# Substitutions in a minibinder against a Nitrososphaera ester cyclase

The starting design is a 91-residue, four-helix minibinder modelled against an ester cyclase from Nitrososphaera sp. All structures and binding outcomes here are computed predictions; none comes from an experiment.

Target sequence: MSSQFGPAVKRAIDAFNNPADRTGYFGLYDQNVVLHGFPAGLPPGIEGLKAFYAGLWKAFPDCRLELSNVVTQGDRVATMYTFRATHRGEFMGVPATGRRVEVTGMTILRFVGDRCVERWDVADMLSLMQQIGPK

Starting binder: SPNPGAGLPSLLSLVPSGPGELDEIAAALPSEEAKRAHVERVRRALEELEAEGERELEEFIASKSPEEQRFWREVLDRQIRRARAFLEANQ

Co-folded model of the target and the binder:
Amino acid sequence: MSSQFGPAVKRAIDAFNNPADRTGYFGLYDQNVVLHGFPAGLPPGIEGLKAFYAGLWKAFPDCRLELSNVVTQGDRVATMYTFRATHRGEFMGVPATGRRVEVTGMTILRFVGDRCVERWDVADMLSLMQQIGPK
Amino acid sequence: SPNPGAGLPSLLSLVPSGPGELDEIAAALPSEEAKRAHVERVRRALEELEAEGERELEEFIASKSPEEQRFWREVLDRQIRRARAFLEANQ
Repeated sequence: MSSQFGPAVKRAIDAFNNPADRTGYFGLYDQNVVLHGFPAGLPPGIEGLKAFYAGLWKAFPDCRLELSNVVTQGDRVATMYTFRATHRGEFMGVPATGRRVEVTGMTILRFVGDRCVERWDVADMLSLMQQIGPK
Repeated sequence: SPNPGAGLPSLLSLVPSGPGELDEIAAALPSEEAKRAHVERVRRALEELEAEGERELEEFIASKSPEEQRFWREVLDRQIRRARAFLEANQ
């Protein structure tokens, strides 16, 4: 985390990992951030991001996010992440199962100054659904 | 568009999965223009899902147990029902 974006990313992840108030996470992003790999039914910009995470945090209220393999080139940060949580609320119509879940993904963030203006995300949603689905 | 969760159907890319989804999103938008744009995005996403999602689902679940098949069909059905209900209410 030795890039010029390291402090902003660290602040965002620390906020994401604060279950008492995660909303500081959104400070990483420009109001008009362009999102790729998020559900098509979301509004554009930061309102789409807020809507997505409101649902996620309701279903997984103890979630934590860990970044790894952080690479910076020019105005882009690429990283892998691991999402760990307990399934405590409805997700994709599946009632809470009480199961622990662990989901990996990758994301690329493009910055202008210290604000992310575009994000490409790939999360292992198949694995998540299998972890909360029938065994 | 769906991401490469190795054989995952497009169904997971249509609608946010949390409680209070589409209606809460619409209620939080700052203008009628933004609300209309959101309705149109949902409409297009539903059209895409209806065009390809059922075929992708059936291919994905063909080798799974009957219980797994029921689970995944209900996930798709719920996404379609939620999107349709939202669009009807926001003509």

The binder's first helix hydrogen-bonds backbone to backbone with target Ala40 and Gly41, while helices 2 and 3 meet the continuation of that loop, Leu42 to Pro44. Binder Leu8, Leu12, Phe60, Phe71 and Trp72 cover a hydrophobic surface that includes target Met92, Val94, Met125, Leu126 and Met129. Binder Arg82 forms a salt bridge with target Glu90.

Each design below modifies the best design so far and is compared with it.

## p.Gly7Ala

Binder Gly7, in helix 1, has no steady target contact. Alanine leaves predicted affinity about the same and is not kept. It makes no contact either, although binder Glu24 gains a salt bridge with target Lys58.

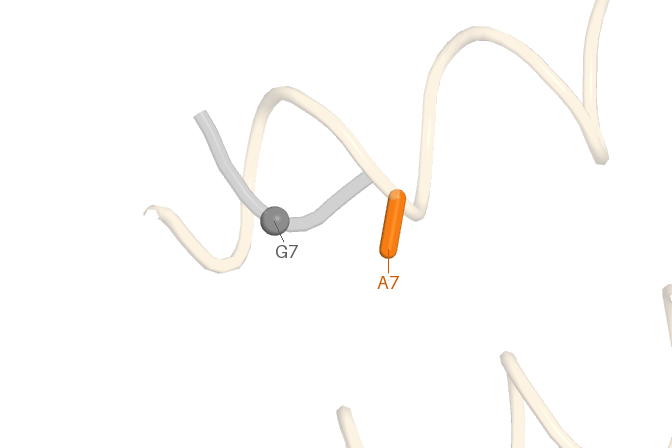
The p.Gly7Ala site, with no target residue nearby; close-ups show old side chains in gray, new ones in orange and target residues in blue. Only one of the repeated predictions is pictured each time, with dashes for its possible hydrogen bonds; some don't hold up in repeat predictions, and the text doesn't count them.

## p.Asn3Ser

Binder Asn3, in the N-terminal loop, rests on target Val122. The model finds the serine design about as likely to bind, so asparagine stays. The Val122 contact disappears, suggesting that it contributes little.

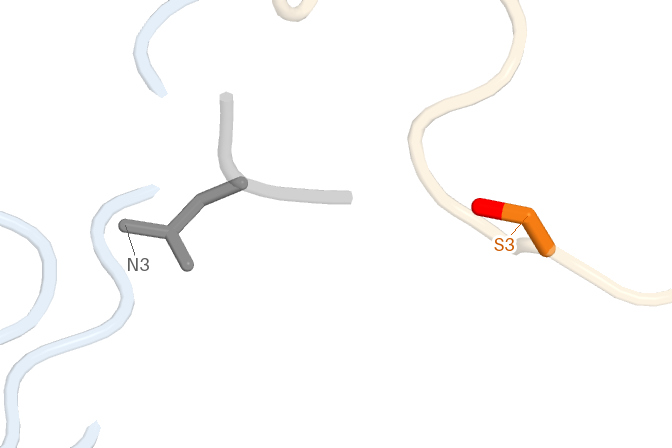
The p.Asn3Ser site, with no target residue close enough to draw.

## p.Leu12Asp

Binder Leu12, in helix 1, lies against target Met92. Aspartate is expected to reduce affinity greatly and is dropped. No reliable pose emerges, plausibly because a charge is costly to bury against a hydrophobic surface.

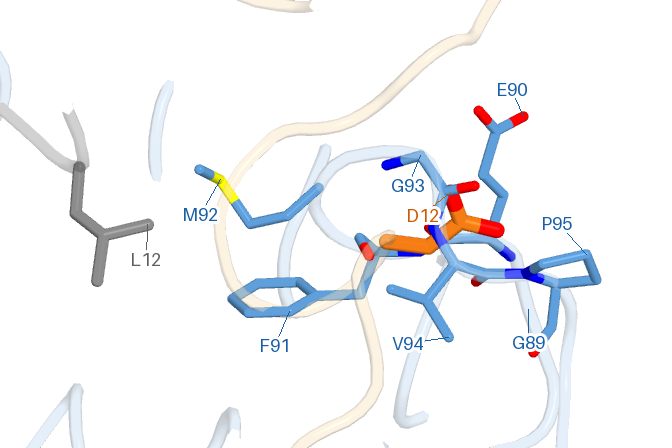
p.Leu12Asp beside the target loop from Gly89 to Pro95.

## p.Arg41Leu

From helix 3, binder Arg41 hydrogen-bonds to the backbone of target Leu42 and leans on Pro44. With leucine, the design is less likely to bind, by the model, and is set aside. Leucine reaches target Pro43, but its side chain cannot donate a hydrogen bond, which probably explains the loss.

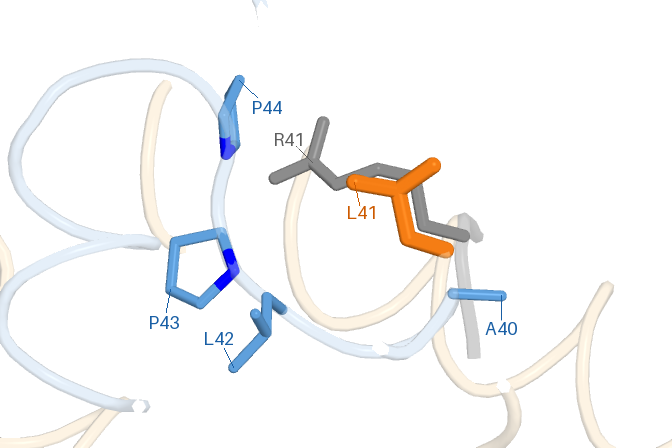
p.Arg41Leu with target Ala40, Leu42, Pro43 and Pro44.

## p.Ala34Lys

Binder Ala34, in helix 3, makes no lasting target contact. Lysine is expected to enhance affinity, and this becomes the best design so far. Lys34 forms a salt bridge with target Glu47, while binder Pro30, Ala37 and Val42 settle against target Glu47, Pro44 and Gly41, respectively. The long, positive side chain may draw this edge of the interface together.

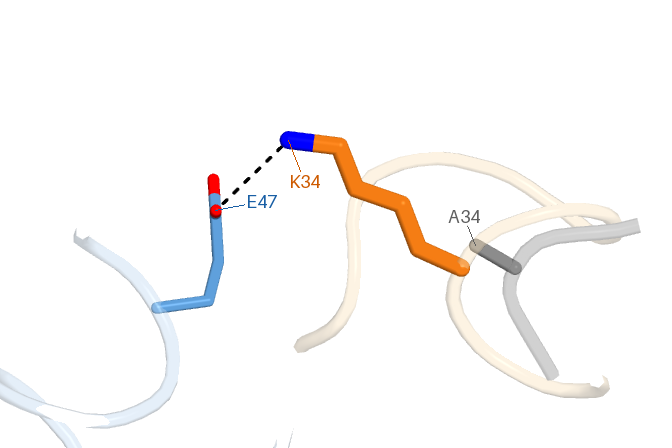
p.Ala34Lys with target Glu47.

## p.Pro19Ala + p.Ala45Pro

Binder Pro19, in a loop, now has no steady contact, and Ala45, in helix 3, grazes target Gly41. Together the substitutions lower predicted affinity, and neither is kept. The Ala19 backbone hydrogen-bonds to target Glu90, and Pro45 brushes Ala40. Proline may disturb the helix, but the two effects cannot be separated.

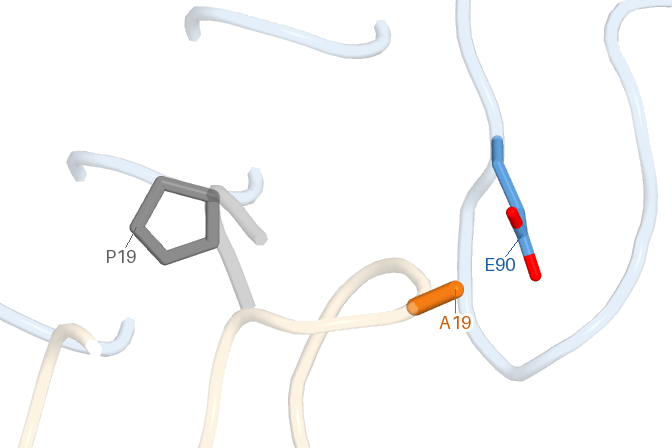
p.Pro19Ala with target Glu90.

## p.Gln79Ile

Binder Gln79, in helix 4, lightly touches target Met92. The model rates the isoleucine design less likely to bind, so glutamine remains. Ile79 only skims Met92 too, so the added hydrophobicity seems to buy no packing. Elsewhere, some contacts form and binder Ala37 leaves target Pro44.

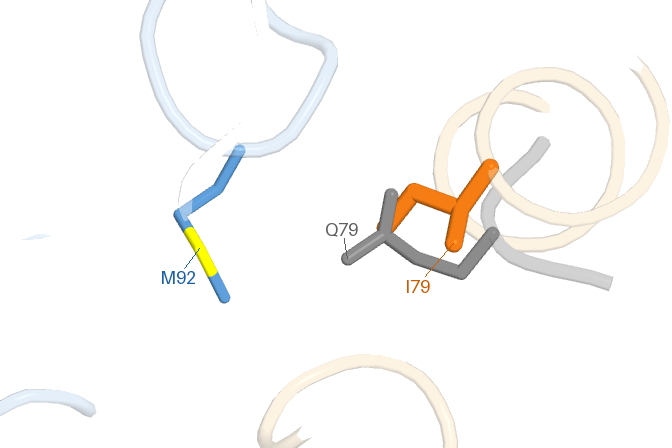
p.Gln79Ile with target Met92.

## p.Leu12Met + p.Arg82Trp

Binder Leu12 has no steady contact at this stage, while Arg82, in helix 4, pairs with target Glu90. Expected affinity falls sharply, and the pair is discarded. The model cannot place this binder reliably. Losing the salt bridge is a plausible cause, though methionine may share the responsibility.

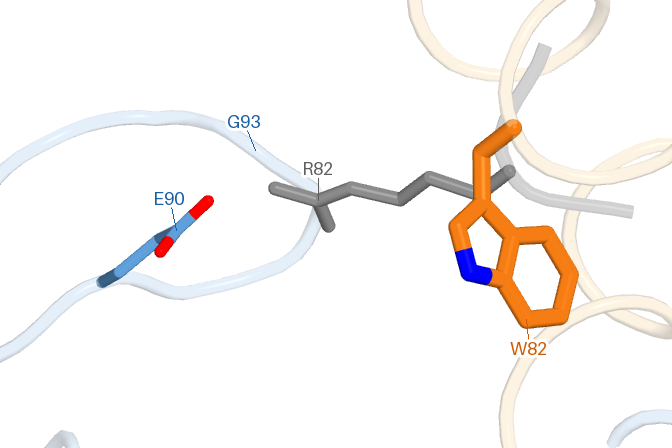
p.Arg82Trp with target Glu90 and Gly93.

## p.Phe60Met

Binder Phe60, in helix 3, sits against target Leu126. Predicted affinity is essentially unchanged with methionine, which is not adopted. Met60 meets Leu126 only lightly, while binder Leu12 regains target Met92 and Ala37 loses Pro44. These changes may offset one another.

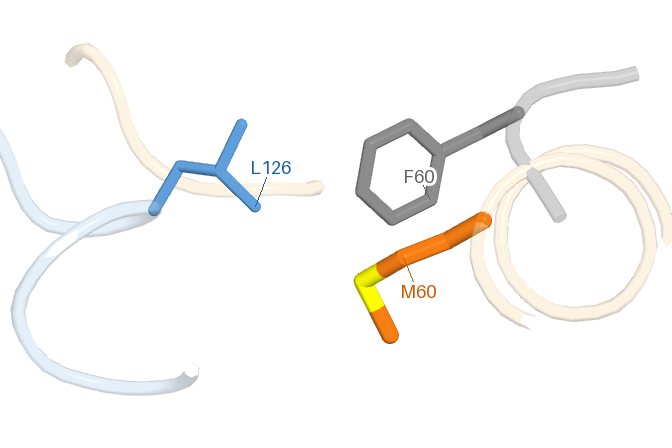
p.Phe60Met with target Leu126.

## p.Arg41Tyr

Binder Arg41 contacts target Gly41 and Pro44 and hydrogen-bonds to the Leu42 backbone. Tyrosine makes binding far less likely, by the model, so arginine stays. The ring lies on target Ala40 and Gly41 without that hydrogen bond, and the Lys34 salt bridge also goes. Arginine's reach and hydrogen bonding appear hard to replace.

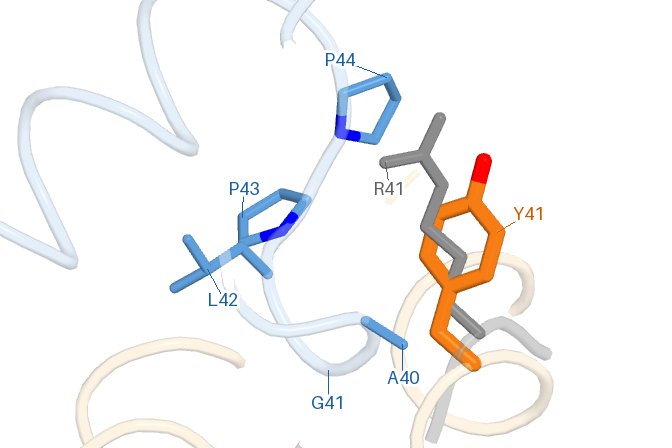
p.Arg41Tyr along target Ala40 to Pro44.

## p.Gln79Tyr

Binder Gln79, at the fringe of target Met92, becomes aromatic. This is expected to reduce affinity and is not carried forward. Tyr79 finds no steady partner. As with isoleucine, a more hydrophobic residue adds no packing, but the contacts do not explain why glutamine is preferred.

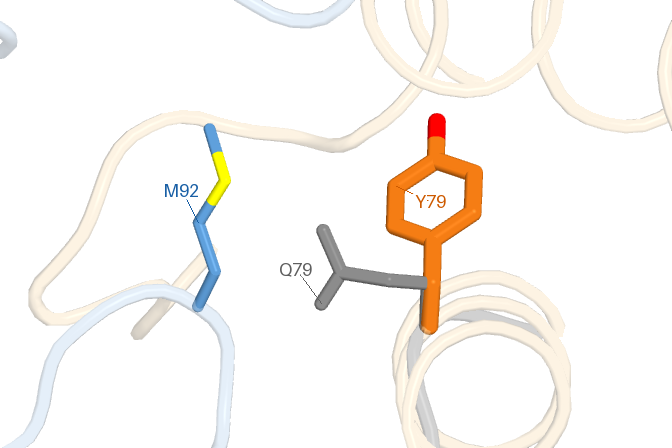
p.Gln79Tyr with target Met92.

## p.Pro30His

Binder Pro30, in the loop before helix 3, rests against target Glu47. Histidine weakens predicted binding, and proline is retained. His30 has no steady contact, and binder Ala37 loses target Pro44. Proline's rigid backbone may help position this region.

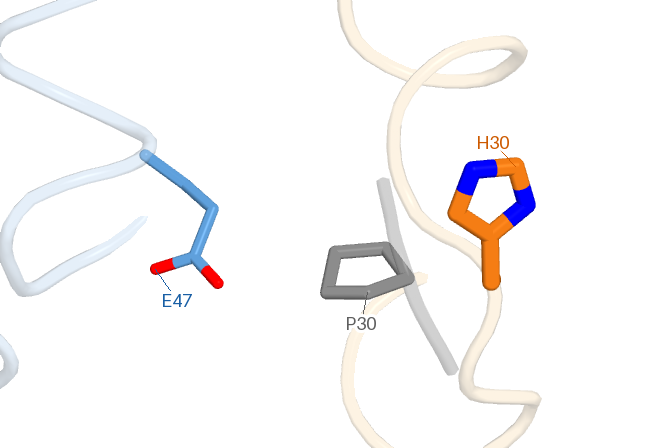
p.Pro30His with target Glu47.

## p.Leu14Ser

Binder Leu14, in helix 1, brushes target Pro39, Ala40 and Gly41. A large drop in expected affinity rules serine out. Ser14 forms a backbone hydrogen bond with target Ala40, but the pose shifts and binder Pro30 and Ala37 lose their contacts. Leucine may support the binder's arrangement more than its light contacts suggest.

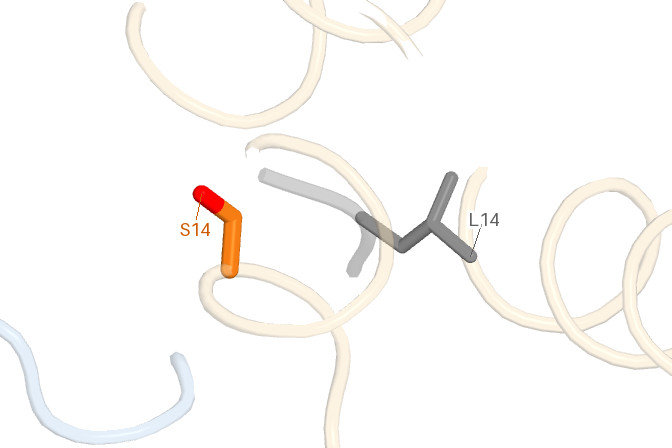
The p.Leu14Ser site, with no target residue close enough to draw.

## p.His38Tyr

Binder His38, in helix 3, hydrogen-bonds to the backbone of target Gly41 and touches Pro43. The tyrosine design is more likely to bind, by the model, and takes over as the best design so far. Tyr38 gives up the hydrogen bond but covers both Leu42 and Pro43, nonpolar residues that probably suit its larger ring. Binder Ser13 now bonds to the Gly41 backbone, and Val75 meets target Met129.

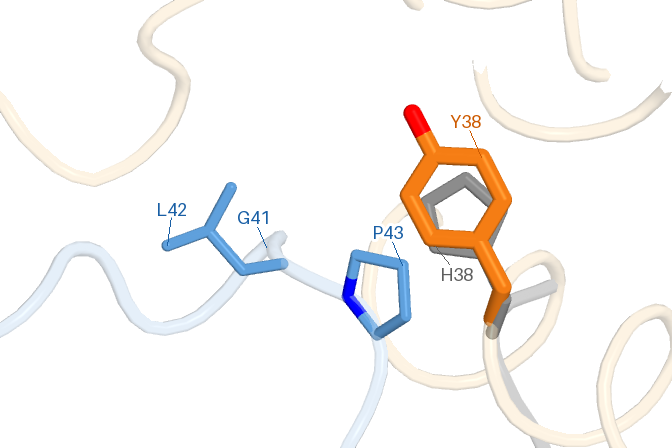
p.His38Tyr with target Gly41, Leu42 and Pro43.

## p.Leu14Gln

Binder Leu14 now makes slight contact with target Gly41 and Met92. Glutamine has little effect on predicted affinity, so leucine stays. Gln14 gains a backbone hydrogen bond with Gly41 as binder Ser13 loses its own, apparently an even exchange.

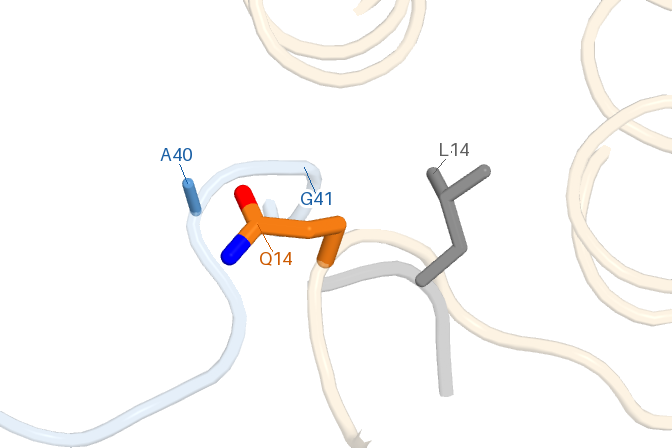
p.Leu14Gln with target Ala40 and Gly41.

## p.Pro30Val

Binder Pro30 still lies against target Glu47. With valine, the model expects much weaker binding, and the substitution is dropped. No dependable pose is found. Together with the histidine result, this suggests that the loop relies on proline's shape.

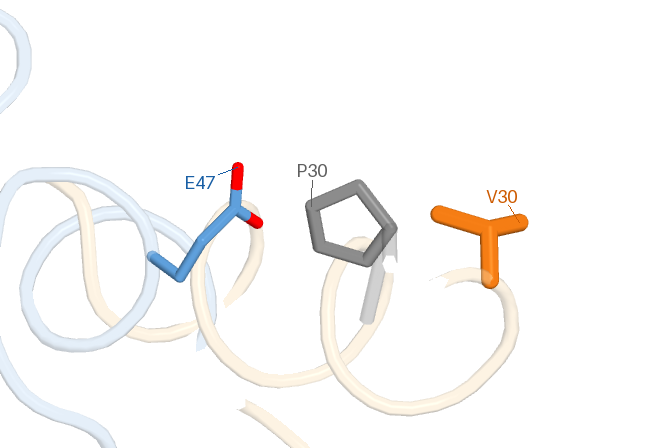
p.Pro30Val with target Glu47.

## p.Glu24Gln + p.Arg41Phe

Binder Glu24, in helix 2, grazes target Lys58; Arg41 contacts target Gly41, Pro43 and Pro44 and bonds to the Leu42 backbone. The pair is expected to reduce affinity severely and is not kept. Gln24 still grazes Lys58, Phe41 moves onto Ala40 and Gly41, and the pose shifts, costing helix 1 several contacts. Earlier results point toward the loss of arginine, although this design does not isolate it.

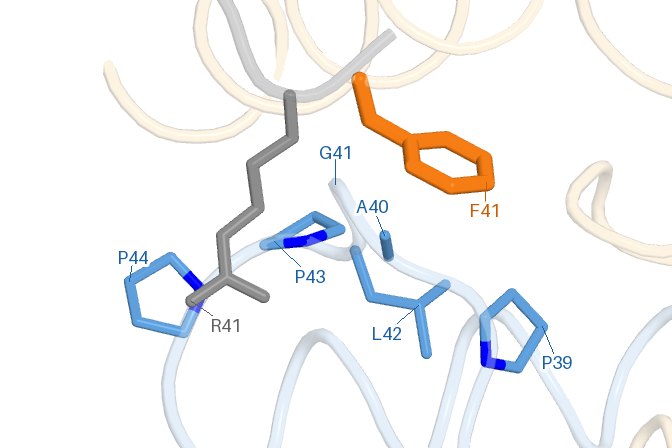
p.Arg41Phe along target Pro39 to Pro44.

## p.Pro9Val + p.Val42Phe

Binder Pro9, in helix 1, has no steady contact, and Val42, in helix 3, just reaches target Gly41. Predicted affinity rises, making this the best design so far. Val9 meets target Met125, and Phe42 lies on Gly41, whose lack of a side chain may leave room for a ring. The pose shifts: binder Leu8 and Leu12 move onto target Met129, and Ser13 trades its Gly41 hydrogen bond for contact with Pro39. Better nonpolar packing is a likely reason, but neither substitution can be credited alone.

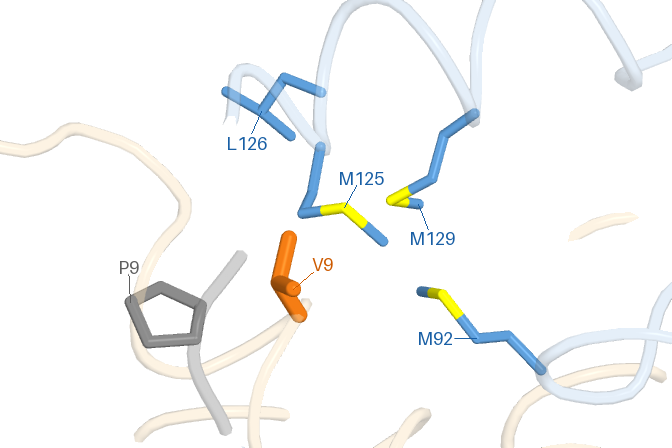
p.Pro9Val with target Met92, Met125, Leu126 and Met129.

## p.Leu14Gln with Val9 and Phe42

In this pose, binder Leu14 skims target Ala40 and Gly41. Glutamine now makes binding much less likely, by the model, and leucine is kept. Gln14 touches Ala40 and bonds to the Gly41 backbone, but binder Leu8 and Leu12 lose target Met129, and Leu12 also loses Met92. The previously tolerated substitution seems to disrupt the new helix 1 packing.

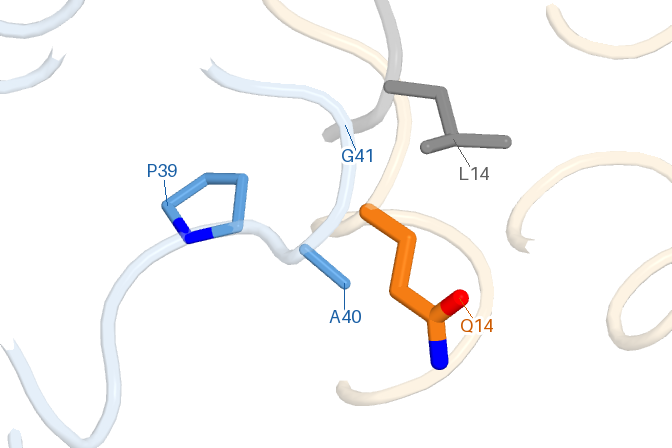
p.Leu14Gln with target Pro39, Ala40 and Gly41.

## What the predictions favor

The best design overall carries p.Pro9Val + p.Ala34Lys + p.His38Tyr + p.Val42Phe. It has a confidently modelled interface and is expected to bind far more strongly than the starting design.

Final binder: SPNPGAGLVSLLSLVPSGPGELDEIAAALPSEEKKRAYVERFRRALEELEAEGERELEEFIASKSPEEQRFWREVLDRQIRRARAFLEANQ

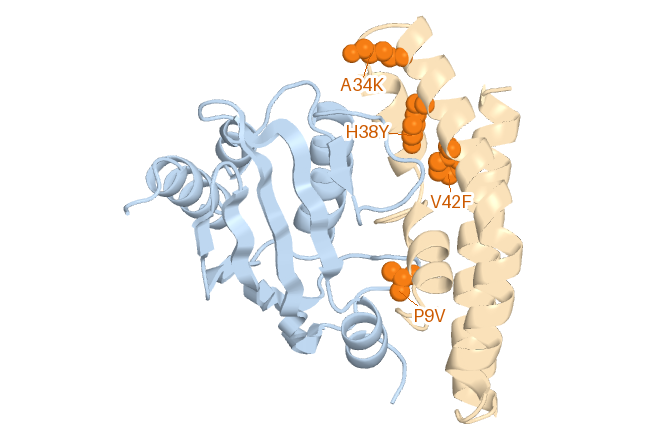
The final complex, with the target in pale blue, the binder in pale orange and substituted side chains as orange spheres.

Along target Pro39 to Pro44, the predictions favor binder Arg41 for its backbone hydrogen bond, flanked by aromatic Tyr38 and Phe42, the latter tested only with Val9. Binder Ile25 and Leu29 add nonpolar cover over target Pro43. Lysine at binder position 34 helped near target Glu47, although its salt bridge is absent from the final interface.

The surface around target Met92, Val94, Met125 and Met129 is best matched by hydrophobic side chains, here binder Leu8, Val9, Leu12, Phe60, Phe71, Trp72 and Val75. At its edge, binder Arg78 bonds to the target Gly93 backbone and Arg82 pairs with Glu90.

The predictions argue against aspartate at binder position 12, replacing Arg41 or Pro30, and putting isoleucine or tyrosine in place of Gln79. Leucine is the safer choice at position 14, where polar replacements gain a backbone hydrogen bond but can cost packing elsewhere.